# Reading an antibody interface on a glutathione S-transferase-like protein

The target is the glutathione S-transferase-like protein from *Gonapodya prolifera*.

Target sequence: MAPNLTLYFSVGSCSGASYLALKVAKIPFTAIRADTKTHKIVATGEDYYQINPKGAVPSLFIDGDLLTENAAILPYIADLAPEAKLAPAAGTPLRYKLHEALSEVGVDLHKLGFGALFNPALQGEARDAQVAKLHGYLKRFDTKLSKNKWLLGETLSVADFYAAVCFSWGAFLKISYDDYPNIVRYQKDFDAVPGIAEAKAEWLSGGPKA

Starting antibody, heavy and light variable chains, each numbered sequentially from its first residue: VH: EVQLQQSGPELVKPGASVKMSCKASGYFFTSFDMHWVKQKPGQGLEWIGYISQYRGIIKYNEKFKGKATLTSDKSSSTAYMELSSLTSEDSAVYYCARLGHVAYWGQGTLVTVSA VL: DIVMTQSPATLSVTPGDRVSLSCRASQSIKIGLHWYRQKSHESPRLLIKYASQLDSGIPSRFSGSGSGSDFTLSINSVEPEDVGVYYCQNVSTDNPTFGSGTKLEIK

Backbone model:
């Protein structure tokens, strides 16, 4: 029995990783756009805190049960469609390298690297220090990607969906990737994955049209 | 499975107060707001307010401000509503509900205000 | 506050009939509308979310349509268990309001 899935997402945010993963895995779901700056559901005006008291995206409802955090949601999506081969099987050693990668992307790249740069109050020397810190993380990922096509090696996984969305923030924040040719190659490789270009266009336009 | 278990019926005199309870199970109580809804006999549903345990705020329908007081106890996963200065207009079934993406409703608490 | 107006107040039907229930908002709520059914002596049951999305476990004979200020719940072949009162709920703000209800009866 396939679960009834609803993803609450926003345009440009980390929730894109879950959005793209669901689309690539060809898993049916309802997509509902939230604006996390105003904390409103875009189509309805509903207070997003009534959906998720943390006020954050992604929020995935699985037959009415709420699951949050990309690091939990992405493995769930992958396991729901094992034929899409977006994660190593649970209980195998490589599976826990996936969890390590998701944690590294979520903690290091997303929260510690990029996170504070989205706060307009961060300015001056504090902002410069944060940018320097981000470049440190970008260098570590670039070095890893010089040796591997994807974060887990030769096979695409849901960790790559998360990392690719995070890397896309560089252009928005005007962070140069001139020193990171392997990240730039990785972005091109990810955009070439079947289904990604169409799914990304849908996501960035605000979700599926009626 | 999510369950909202409400306290039993109350027969009370005009001018008194009554406090009813709604015990939640099957989910993290503090992660979701608890709503309260009034239904007079043979009539429709009227939203009273919510208590947000996560955000630490309470919101009331203006009509019920001063009439209803919402509280909660995180350690027992229980939400409470107190109605004050009761009149015959307060005779109703009162529901607690977890609303939002899905809806879970308690079974209702009948309050009867009678001389 | 947004006022939700439902019509008709009562609808008497024969099993197998197709029926439509109307809900109007006093101002645009886009698709921020839910539908509930309340059977006698029971709590309300969510049927339809965001104007047109069936809740889990709701039969496909139920459907919802509309946006802005005019909304319709349809039952394409009424069954005896569909008896009850149907409420629309505005969810476009953090202080939701309910319509007055439509009572569905079997002749």
């Amino acid at each position: 029995m396939a679960p009834n899935l609803t993803l609450y997402f926003s345009v440009g945010s980390c929730s894109g990783a879950s959005y793209l993963a669901l689309k690539v895995a060809k898993i049916p779901f309802t997509a509902i756009r939230a604006d996390t700056k105003t904390h409103k559901i875009v189509a309805t005006g509903e207070d997003y805190y009534q959906i998720n008291p943390k006020g954050a995206v992604p929020s995935l409802f699985i037959d009415g049960d709420l699951l949050t955090e990309n690091a939990a949601i992405l493995p769930y999506i992958a396991d729901l469609a094992p034929e899409a081969k977006l994660a190593p099987a649970a209980g195998t050693p490589l599976r826990y390298k996936l969890h390590e990668a998701l944690s590294e992307v979520g903690v290091d790249l997303h929260k510690l690297g990029f996170g504070a740069l989205f706060n307009p109050a961060l300015q001056g020397e504090a902002r410069d220090a944060q940018v320097a810190k981000l470049h440190g993380y970008l260098k570590r990922f670039d070095t890893k990607l010089s040796k591997n096509k994807w974060l887990l090696g030769e096979t695409l996984s849901v960790a790559d969906f998360y990392a690719a969305v995070c890397f896309s923030w560089g252009a928005f924040l005007k962070i140069s990737y001139d020193d990171y040719p392997n990240i730039v190659r990785y972005q091109k490789d990810f955009d070439a994955v079947p289904g990604i270009a169409e799914a990304k266009a849908e996501w960035l336009s605000g979700g599926p049209k009626a | 499975e999510v369950q909202l278990q409400q306290s039993g019926p109350e027969l009370v005199k005009p001018g008194a107060s009554v406090k009813m309870s709604c015990k939640a199970s099957g989910y993290f109580f503090t992660s979701f707001d608890m709503h309260w809804v009034k239904q007079k006999p043979g009539q429709g549903l009227e939203w009273i307010g919510y208590i947000s345990q996560y955000r630490g705020i309470i919101k009331y329908n203006e009509k019920f401000k001063g009439k209803a007081t919402l509280t909660s106890d995180k350690s027992s996963s229980t939400a409470y509503m107190e109605l004050s200065s009761l009149t015959s207009e307060d005779s109703a079934v009162y529901y607690c509900a977890r609303l939002g993406h899905v809806a879970y409703w308690g079974q209702g608490t009948l309050v009867t205000v009678s001389a | 506050d947004i006022v939700m107006t439902q019509s008709p107040a009562t609808l008497s039907v024969t099993p197998g009939d197709r029926v439509s229930l109307s809900c109007r908002a006093s101002q645009s709520i886009k698709i921020g509308l839910h539908w509930y059914r309340q059977k006698s002596h029971e709590s309300p049951r969510l049927l339809i979310k965001y104007a047109s999305q069936l809740d889990s476990g709701i039969p496909s004979r139920f459907s919802g349509s509309g946006s802005g200020s005019d909304f319709t719940l349809s039952i394409n072949s009424v069954e005896p268990e569909d008896v009850g009162v149907y409420y629309c709920q505005n969810v476009s703000t953090d202080n939701p309001t309910f319509g007055s209800g439509t009572k569905l009866e079997i002749k």

Structures and binding outcomes alike in this document come from a structure prediction model, not from measurement.

## 1. Heavy F32->I + light V91->T

What happens when two nonpolar side chains change together? Heavy F32, in the first heavy-chain CDR loop, lies against target L66. Light V91, in the third light-chain loop, rests on target E46. The variant swaps an aromatic ring for a branched aliphatic chain, and a valine for a polar threonine of similar size.

Predicted affinity decreases sharply, and the running best remains the starting design. The model finds no dependable placement for this pair on the target, so there are no new contacts to read. Losing the broad ring at heavy 32 may contribute, but the two mutations are not separated here.

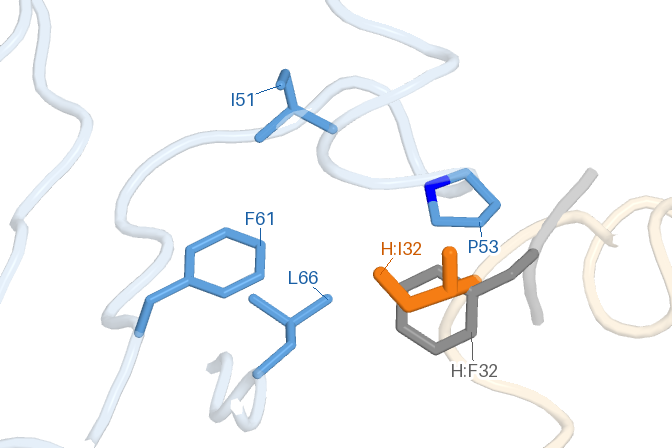
Close-up of heavy F32->I near target I51, P53, F61 and L66, with the old side chain gray, the new one orange and the target's residues blue. The close-ups each come from a single predicted structure, whose polar contacts are dashed; the text follows the consensus of the predictions, so the two can differ.

## 2. Heavy G100->R + light K30->R

How much room is there around heavy G100? This glycine, in the third heavy-chain loop, only grazes target E46, Q50 and I51. Light K30, in the first light-chain loop, reaches the backbone of target V42 with a side-chain hydrogen bond and also touches A43. One mutation adds a long charged side chain where there was none; the other exchanges one positive residue for another.

The variant is predicted to impair binding severely, so both original residues stay. Again the model cannot settle on a trustworthy arrangement. The likelier problem is bulk at position 100, since light R30 keeps the positive charge, though the pair cannot prove it.

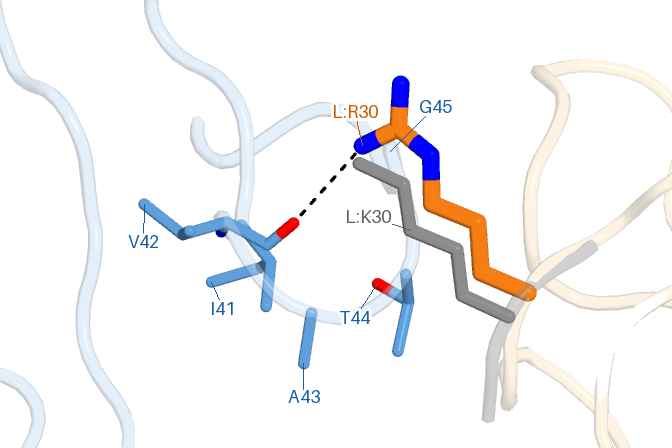
Close-up of light K30->R near target I41, V42, A43, T44 and G45.

## 3. Heavy L99->F + heavy V102->N

Can the third heavy-chain loop use a different mix of side chains? L99 makes only slight contact with target Q50, while V102 sits against target G64. The variant puts an aromatic ring at 99 and a polar amide at 102.

The modelled interface improves, and both mutations enter the running best. N102 now forms a side-chain hydrogen bond to the backbone of G64, something valine cannot do; that is a plausible part of the gain. F99 still only grazes Q50. The binder also shifts: heavy F32 leaves L66 for Q50 and P53, heavy S31 meets P53, and the hydrogen bonds from heavy D33 and H35 to Q50 disappear. With so much moving, neither mutation can claim the credit.

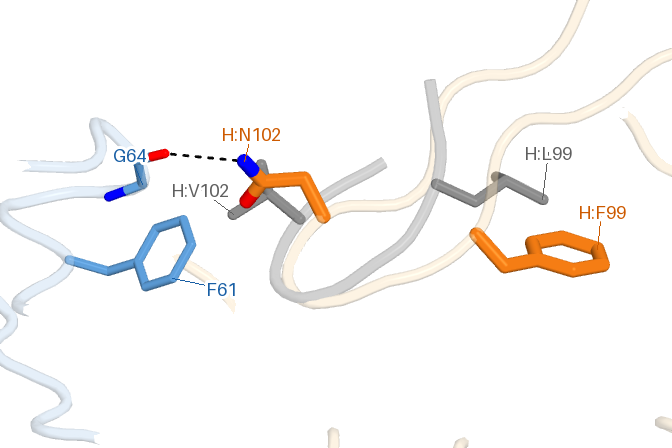
Close-up of heavy V102->N and L99->F near target F61 and G64.

## 4. Heavy F32->I + light D55->E

Does heavy F32 matter in its new surroundings? It now covers target Q50 and P53. Light D55, in the second light-chain loop, lightly touches target N4. The variant shortens the first side chain to isoleucine and lengthens the second while keeping its negative charge.

This combination is expected to reduce affinity, and the running best is unchanged. I32 makes only slight contact with Q50, I51 and P53, and E55 has no lasting contact. The pose moves too: heavy D33 and H35 regain hydrogen bonds to Q50, and heavy Y54 reaches P53, while heavy S31 leaves it. These gains evidently do not compensate. Isoleucine's smaller surface is a reasonable suspect, with light E55 not excluded.

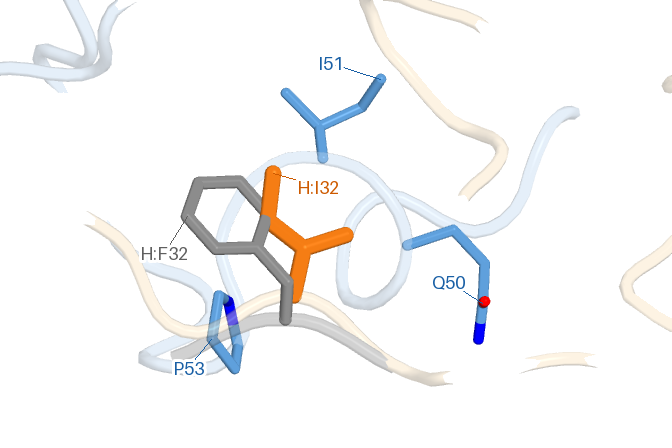
Close-up of heavy F32->I near target Q50, I51 and P53, with the old binder laid onto the new pose.

## 5. Light I31->T

What does a nonpolar side chain contribute at light 31? I31, in the first light-chain loop, lies against target A43. Threonine is smaller and carries a hydroxyl group.

Predicted affinity decreases, so I31 stays. T31 merely brushes A43 and T44. Across the interface, heavy F32 returns to L66 and gives up Q50 and P53, heavy S31 leaves P53, and heavy D33 and H35 hydrogen-bond to Q50 again. The probable cost is nonpolar cover over A43, lost here without a hydrogen bond from T31 in exchange.

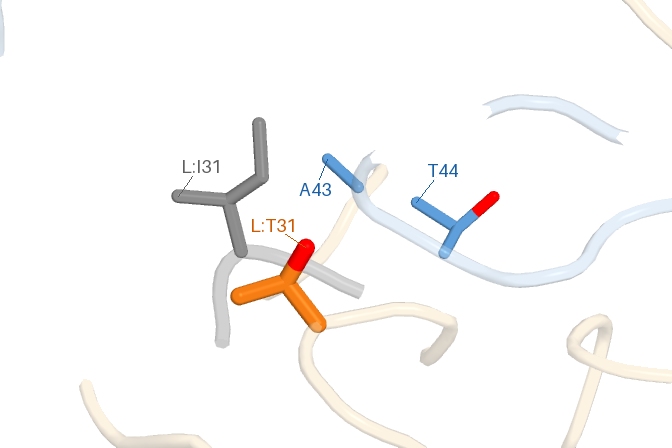
Close-up of light I31->T near target A43 and T44.

## 6. Light S56->M + light S92->Y

Do larger side chains at the light-chain edge buy a better fit? S56, in the second loop, touches target D63, and S92, in the third, skims T44 and G45. Methionine and tyrosine both offer far more surface than serine.

The modelled interface deteriorates, and both serines remain. Yet M56 still meets D63, and Y92 makes fuller contact with T44 than S92 did. What disappears is the hydrogen bond between light Y50 and target Y8, a possible reason for the decline. More local contact is not automatically a better interface.

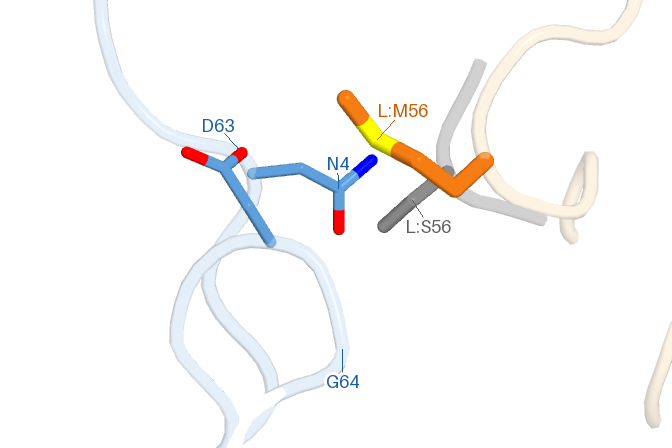
Close-up of light S56->M near target N4, D63 and G64.

## 7. Light Y50->K + light S56->T

Could a positive charge replace the tyrosine at light 50? Y50, in the second light-chain loop, hydrogen-bonds to target Y8 and E46 and packs against I32, T44 and E46. S56 touches D63. Lysine could in principle attract the acidic E46; threonine is a modest enlargement of serine.

Binding is predicted to suffer badly, and the running best keeps Y50 and S56. No reliable complex emerges from the model. Lysine's charge suits E46 but cannot supply an aromatic ring, which is probably the more serious loss. S56->T came along, so the inference stays tentative.

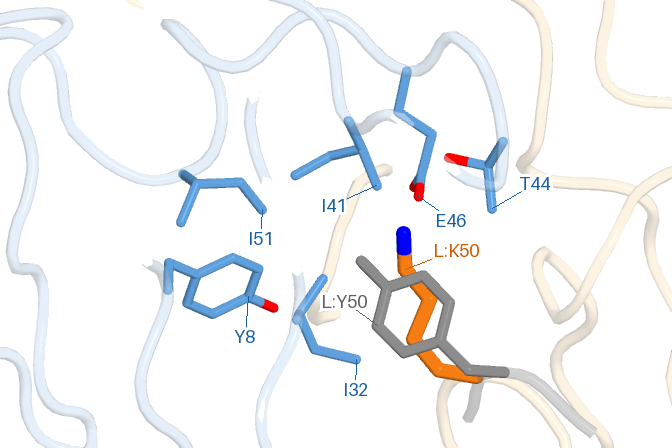
Close-up of light Y50->K near target Y8, I32, I41, T44, E46 and I51, with the variant laid onto the earlier design's pose.

## 8. Heavy F32->I

What does the heavy 32 mutation do on its own? In the running best, F32 still covers target Q50 and P53, and now nothing else in the binder changes.

The variant is expected to reduce affinity, and F32 stays. I32 keeps its contact with Q50 but loses the one with P53. The smaller, non-aromatic side chain probably covers too little of this surface. Here, at least, no partner mutation shares the blame.

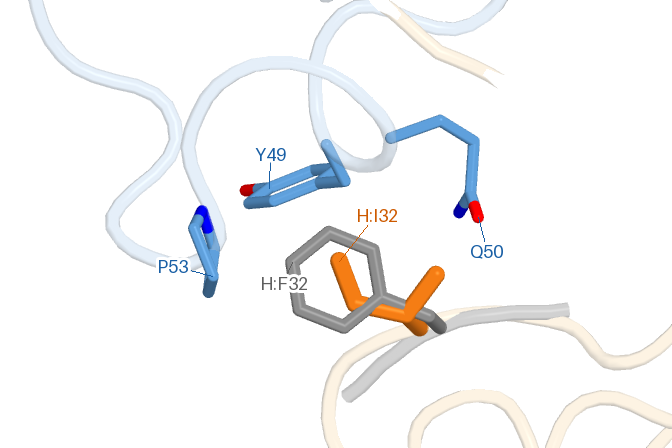
Close-up of heavy F32->I near target Y49, Q50 and P53.

## 9. Light Y50->E + light S56->D

And what if the light chain's second loop becomes more acidic? Y50 still bonds and packs around target Y8 and E46, while S56 still touches D63. Both mutations introduce a negative charge, and both of those target neighbors, E46 and D63, are acidic.

Predicted affinity falls steeply; neither mutation is kept. The model offers no convincing position for the binder. Like the lysine variant, this one lacks the tyrosine ring, and repulsion from the target's acids may add to the damage. The paired design leaves the shares unknown.

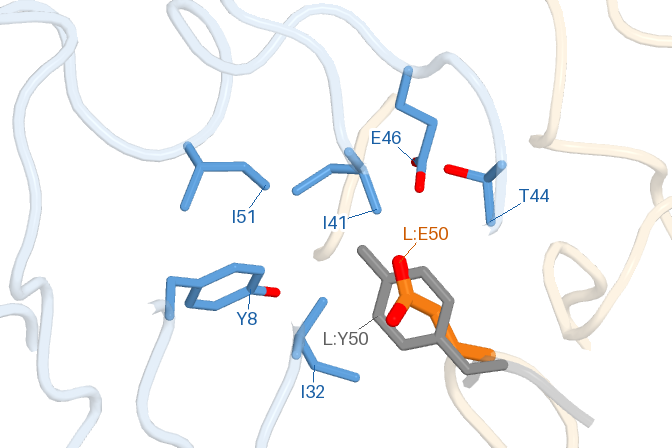
Close-up of light Y50->E near target Y8, I32, I41, T44, E46 and I51, with the variant laid onto the earlier design's pose.

## 10. Heavy R55->Y + light L54->V

Is an aromatic ring a fair exchange for a charge at heavy 55? R55, in the second heavy-chain loop, forms a salt bridge with target D47. Light L54 makes a hydrogen bond to target N4 through its backbone, so its side chain is not the part doing the bonding.

The variant is predicted to impair binding by a wide margin, leaving R55 and L54 in place. Y55 only skims target Y49, while V54 preserves the backbone bond to N4. The pose shifts, and heavy Y54 loses Y49. Neutral tyrosine cannot replace the salt bridge to D47, a likely cause, although L54->V is not cleared.

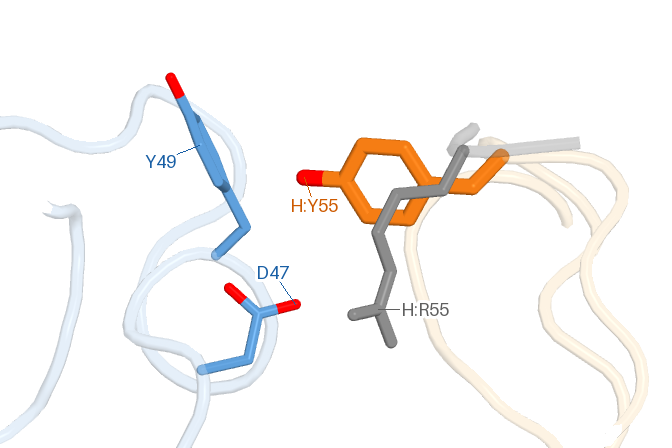
Close-up of heavy R55->Y near target D47 and Y49.

## 11. Heavy S31->D + heavy D33->R

What if the negative charge in the first heavy-chain loop moves? S31 touches target P53 and bonds to Q50 through its backbone. D33 also contacts Q50, including a backbone hydrogen bond, but its negative charge sits near target D47, another acid. The variant places an acid at 31 and a base at 33.

The modelled interface improves, and both mutations join the running best. R33 now forms a salt bridge with D47 and still packs against Q50; D31 keeps P53. The pose shifts as well: F32 moves from Q50 and P53 to L66, H35 hydrogen-bonds to Q50, and Y54 trades Y49 for P53. Removing the like charge beside D47 probably helps, but D31 arrived at the same time.

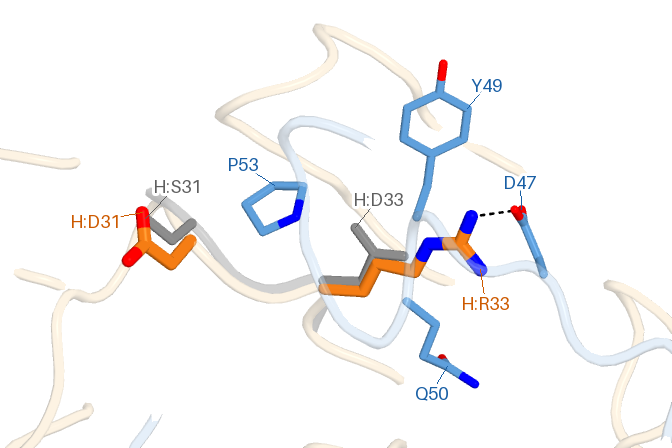
Close-up of heavy D33->R and S31->D near target D47, Y49, Q50 and P53, with the old binder laid onto the new pose.

## 12. Heavy G100->N + heavy Y104->I

Does a smaller, uncharged side chain suit heavy 100? G100 still only grazes target E46, Q50 and I51, and Y104, further along the same loop, lightly touches G64. Asparagine adds a polar group, while isoleucine removes a ring.

Predicted affinity decreases, and the running best keeps G100 and Y104. N100 actually gains a firmer contact with Q50, while I104 has no steady contact with the target. The contacts alone do not settle why the outcome is worse, nor which mutation matters more.

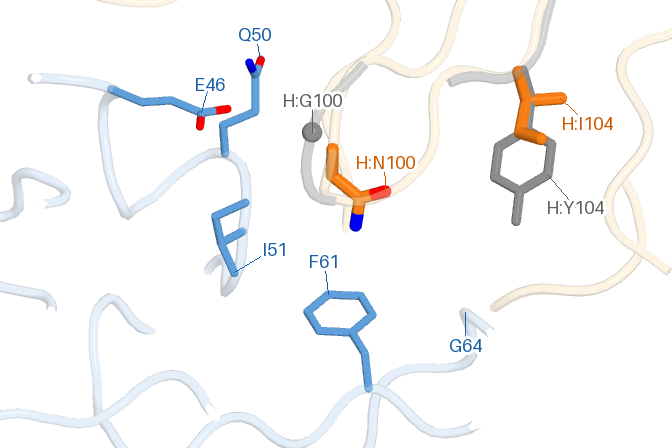
Close-up of heavy G100->N and Y104->I near target E46, Q50, I51, F61 and G64.

## 13. Heavy H101->L + light I31->D

What does the histidine at heavy 101 provide? It packs among target T6, Y8 and F61 and hydrogen-bonds to Y8. Light I31 rests on A43. Leucine is nonpolar, and aspartate replaces a greasy side chain with a charged one.

The pair is expected to reduce affinity drastically, so H101 and I31 remain. The predicted complex loses its definition. Leucine cannot make histidine's hydrogen bond to Y8, which may be costly, but the charge at light 31 is an equally open possibility.

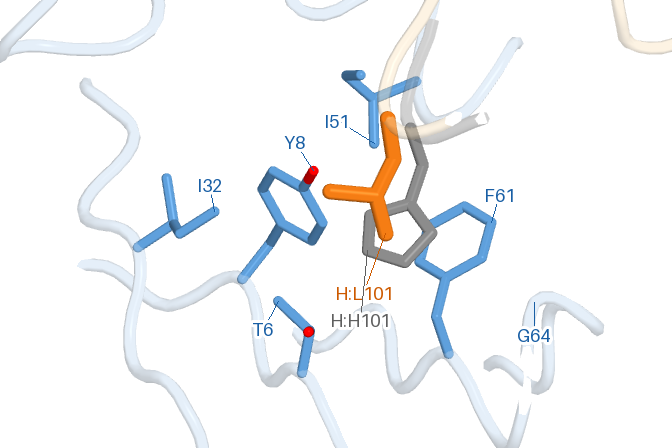
Close-up of heavy H101->L near target T6, Y8, I32, I51, F61 and G64, with the variant laid onto the earlier design's pose.

## 14. Heavy R33->S

How much is the salt bridge from heavy R33 worth? R33 pairs with target D47 and packs against Q50. Serine is short and uncharged, so it gives up the salt bridge.

Predicted affinity holds about level, and R33 stays in the running best. S33 hydrogen-bonds to Q50, and light Y50 gains packing against E46. Like arginine, serine puts no negative charge beside D47; avoiding that clash may matter more than the salt bridge itself.

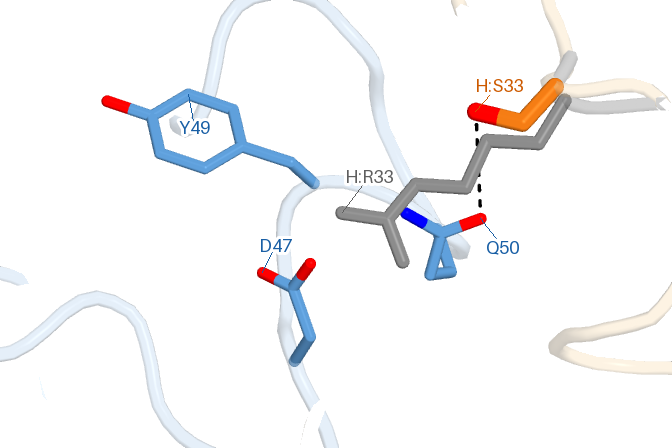
Close-up of heavy R33->S near target D47, Y49 and Q50.

## 15. Heavy A103->I

Can a residue that does not touch the target still matter? A103, in the third heavy-chain loop, has no steady target contact. Isoleucine is larger and more hydrophobic.

The variant is predicted to improve binding, and I103 is carried forward. It still makes no steady contact itself. Light Y50 gains packing on target E46, but the same gain accompanied R33->S without any clear benefit, so it is a weak explanation. An indirect effect within the antibody is possible; the contacts do not show one.

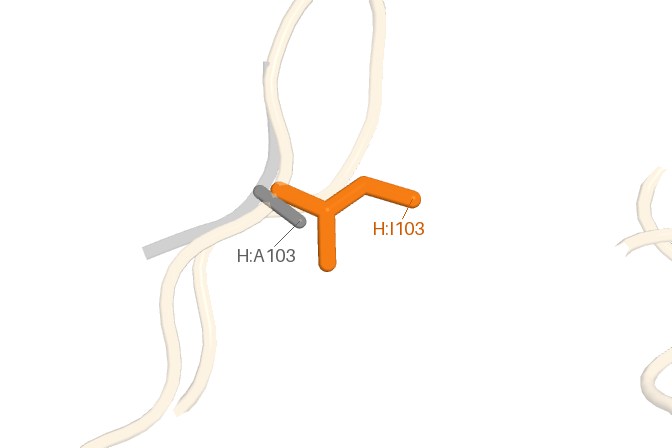
Close-up of heavy A103->I, with no target residue close enough to be drawn.

## 16. Light I31->T + light V91->A

Does threonine at light 31 behave differently in this newer background, with a smaller neighbor at 91? I31 now packs against target A43 and T44, while V91 only grazes E46.

This pair is expected to enhance affinity, and both mutations enter the running best. T31 hydrogen-bonds to the backbone of A43 through its side chain, and a second bond links the two backbones. Light K30 gains contact with T44, light S92 hydrogen-bonds to T44's backbone, and A91 still only brushes E46. The new polar bonds may repay the nonpolar contact lost with isoleucine. Since T31 alone fared worse earlier, either V91->A or the changed background could be essential.

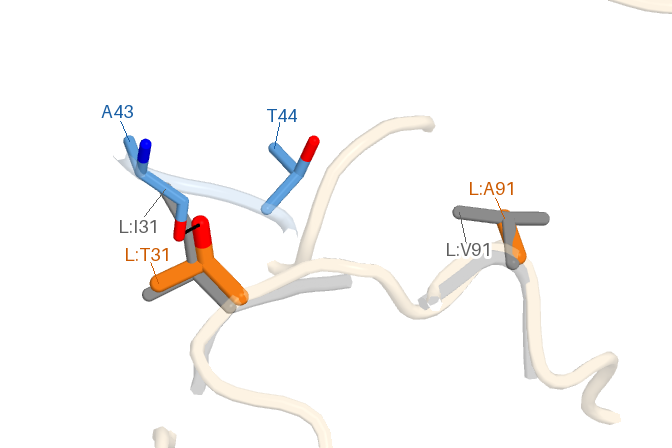
Close-up of light I31->T and V91->A near target A43 and T44.

## 17. Heavy H101->W

Would a larger aromatic side chain serve at heavy 101? H101 still packs among target T6, Y8 and F61 and hydrogen-bonds to Y8. Tryptophan is aromatic too, but considerably bulkier.

Predicted affinity drops heavily, and H101 stays. The model yields no secure binding pose. Because this is a single mutation, the loss belongs to position 101; tryptophan's size is the likeliest difficulty.

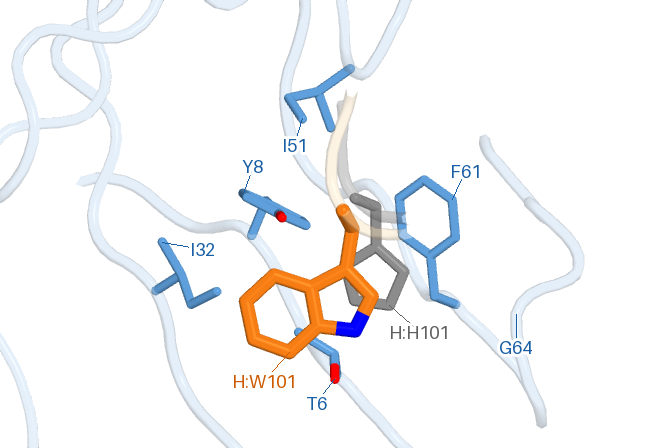
Close-up of heavy H101->W near target T6, Y8, I32, I51, F61 and G64.

## The best design and what this target wants

The overall best is the variant with light I31->T + V91->A, built on heavy L99->F, V102->N, S31->D, D33->R and A103->I. Its predicted affinity is far higher than that of the starting design.

Final antibody, heavy and light variable chains: VH: EVQLQQSGPELVKPGASVKMSCKASGYFFTDFRMHWVKQKPGQGLEWIGYISQYRGIIKYNEKFKGKATLTSDKSSSTAYMELSSLTSEDSAVYYCARFGHNIYWGQGTLVTVSA VL: DIVMTQSPATLSVTPGDRVSLSCRASQSIKTGLHWYRQKSHESPRLLIKYASQLDSGIPSRFSGSGSGSDFTLSINSVEPEDVGVYYCQNASTDNPTFGSGTKLEIK

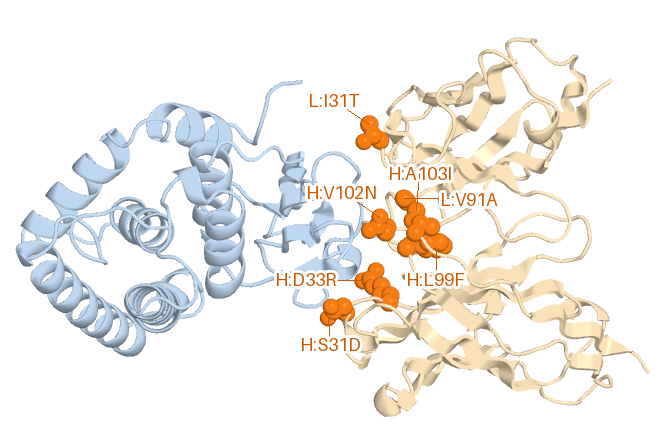
The whole final complex, with the target pale blue, the binder pale orange and the side chains that differ from the start shown as orange spheres.

The predictions favor histidine at heavy 101, set among target T6, Y8 and F61. Tryptophan alone fails there, and leucine fails alongside another mutation. They also favor an aromatic side chain at heavy 32: isoleucine is worse in every variant that carries it, including the one where it stands alone. Light Y50, beside T44 and E46, looks similarly important, since neither lysine nor glutamate replaces it, though a change at light 56 accompanies both.

Around the acidic D47, the predictions favor keeping arginine at heavy 55 and avoiding an acid at heavy 33, where arginine and serine perform about equally. Near G64, asparagine at heavy 102 offers a useful hydrogen bond, but its benefit is not separated from that of F99. Heavy 100 seems best left as glycine, as both larger replacements do worse, each in a pair.

Light 31 calls for more caution. Threonine can bond with A43, yet it helps only in the later background and together with A91; aspartate appears only in a failed pair. Heavy I103 helps without touching the target, and larger side chains at light 56 and 92 add no benefit together. What the predictions favor, then, is a fitted aromatic and polar core, no added acids beside the target's own, and no bulk for its own sake.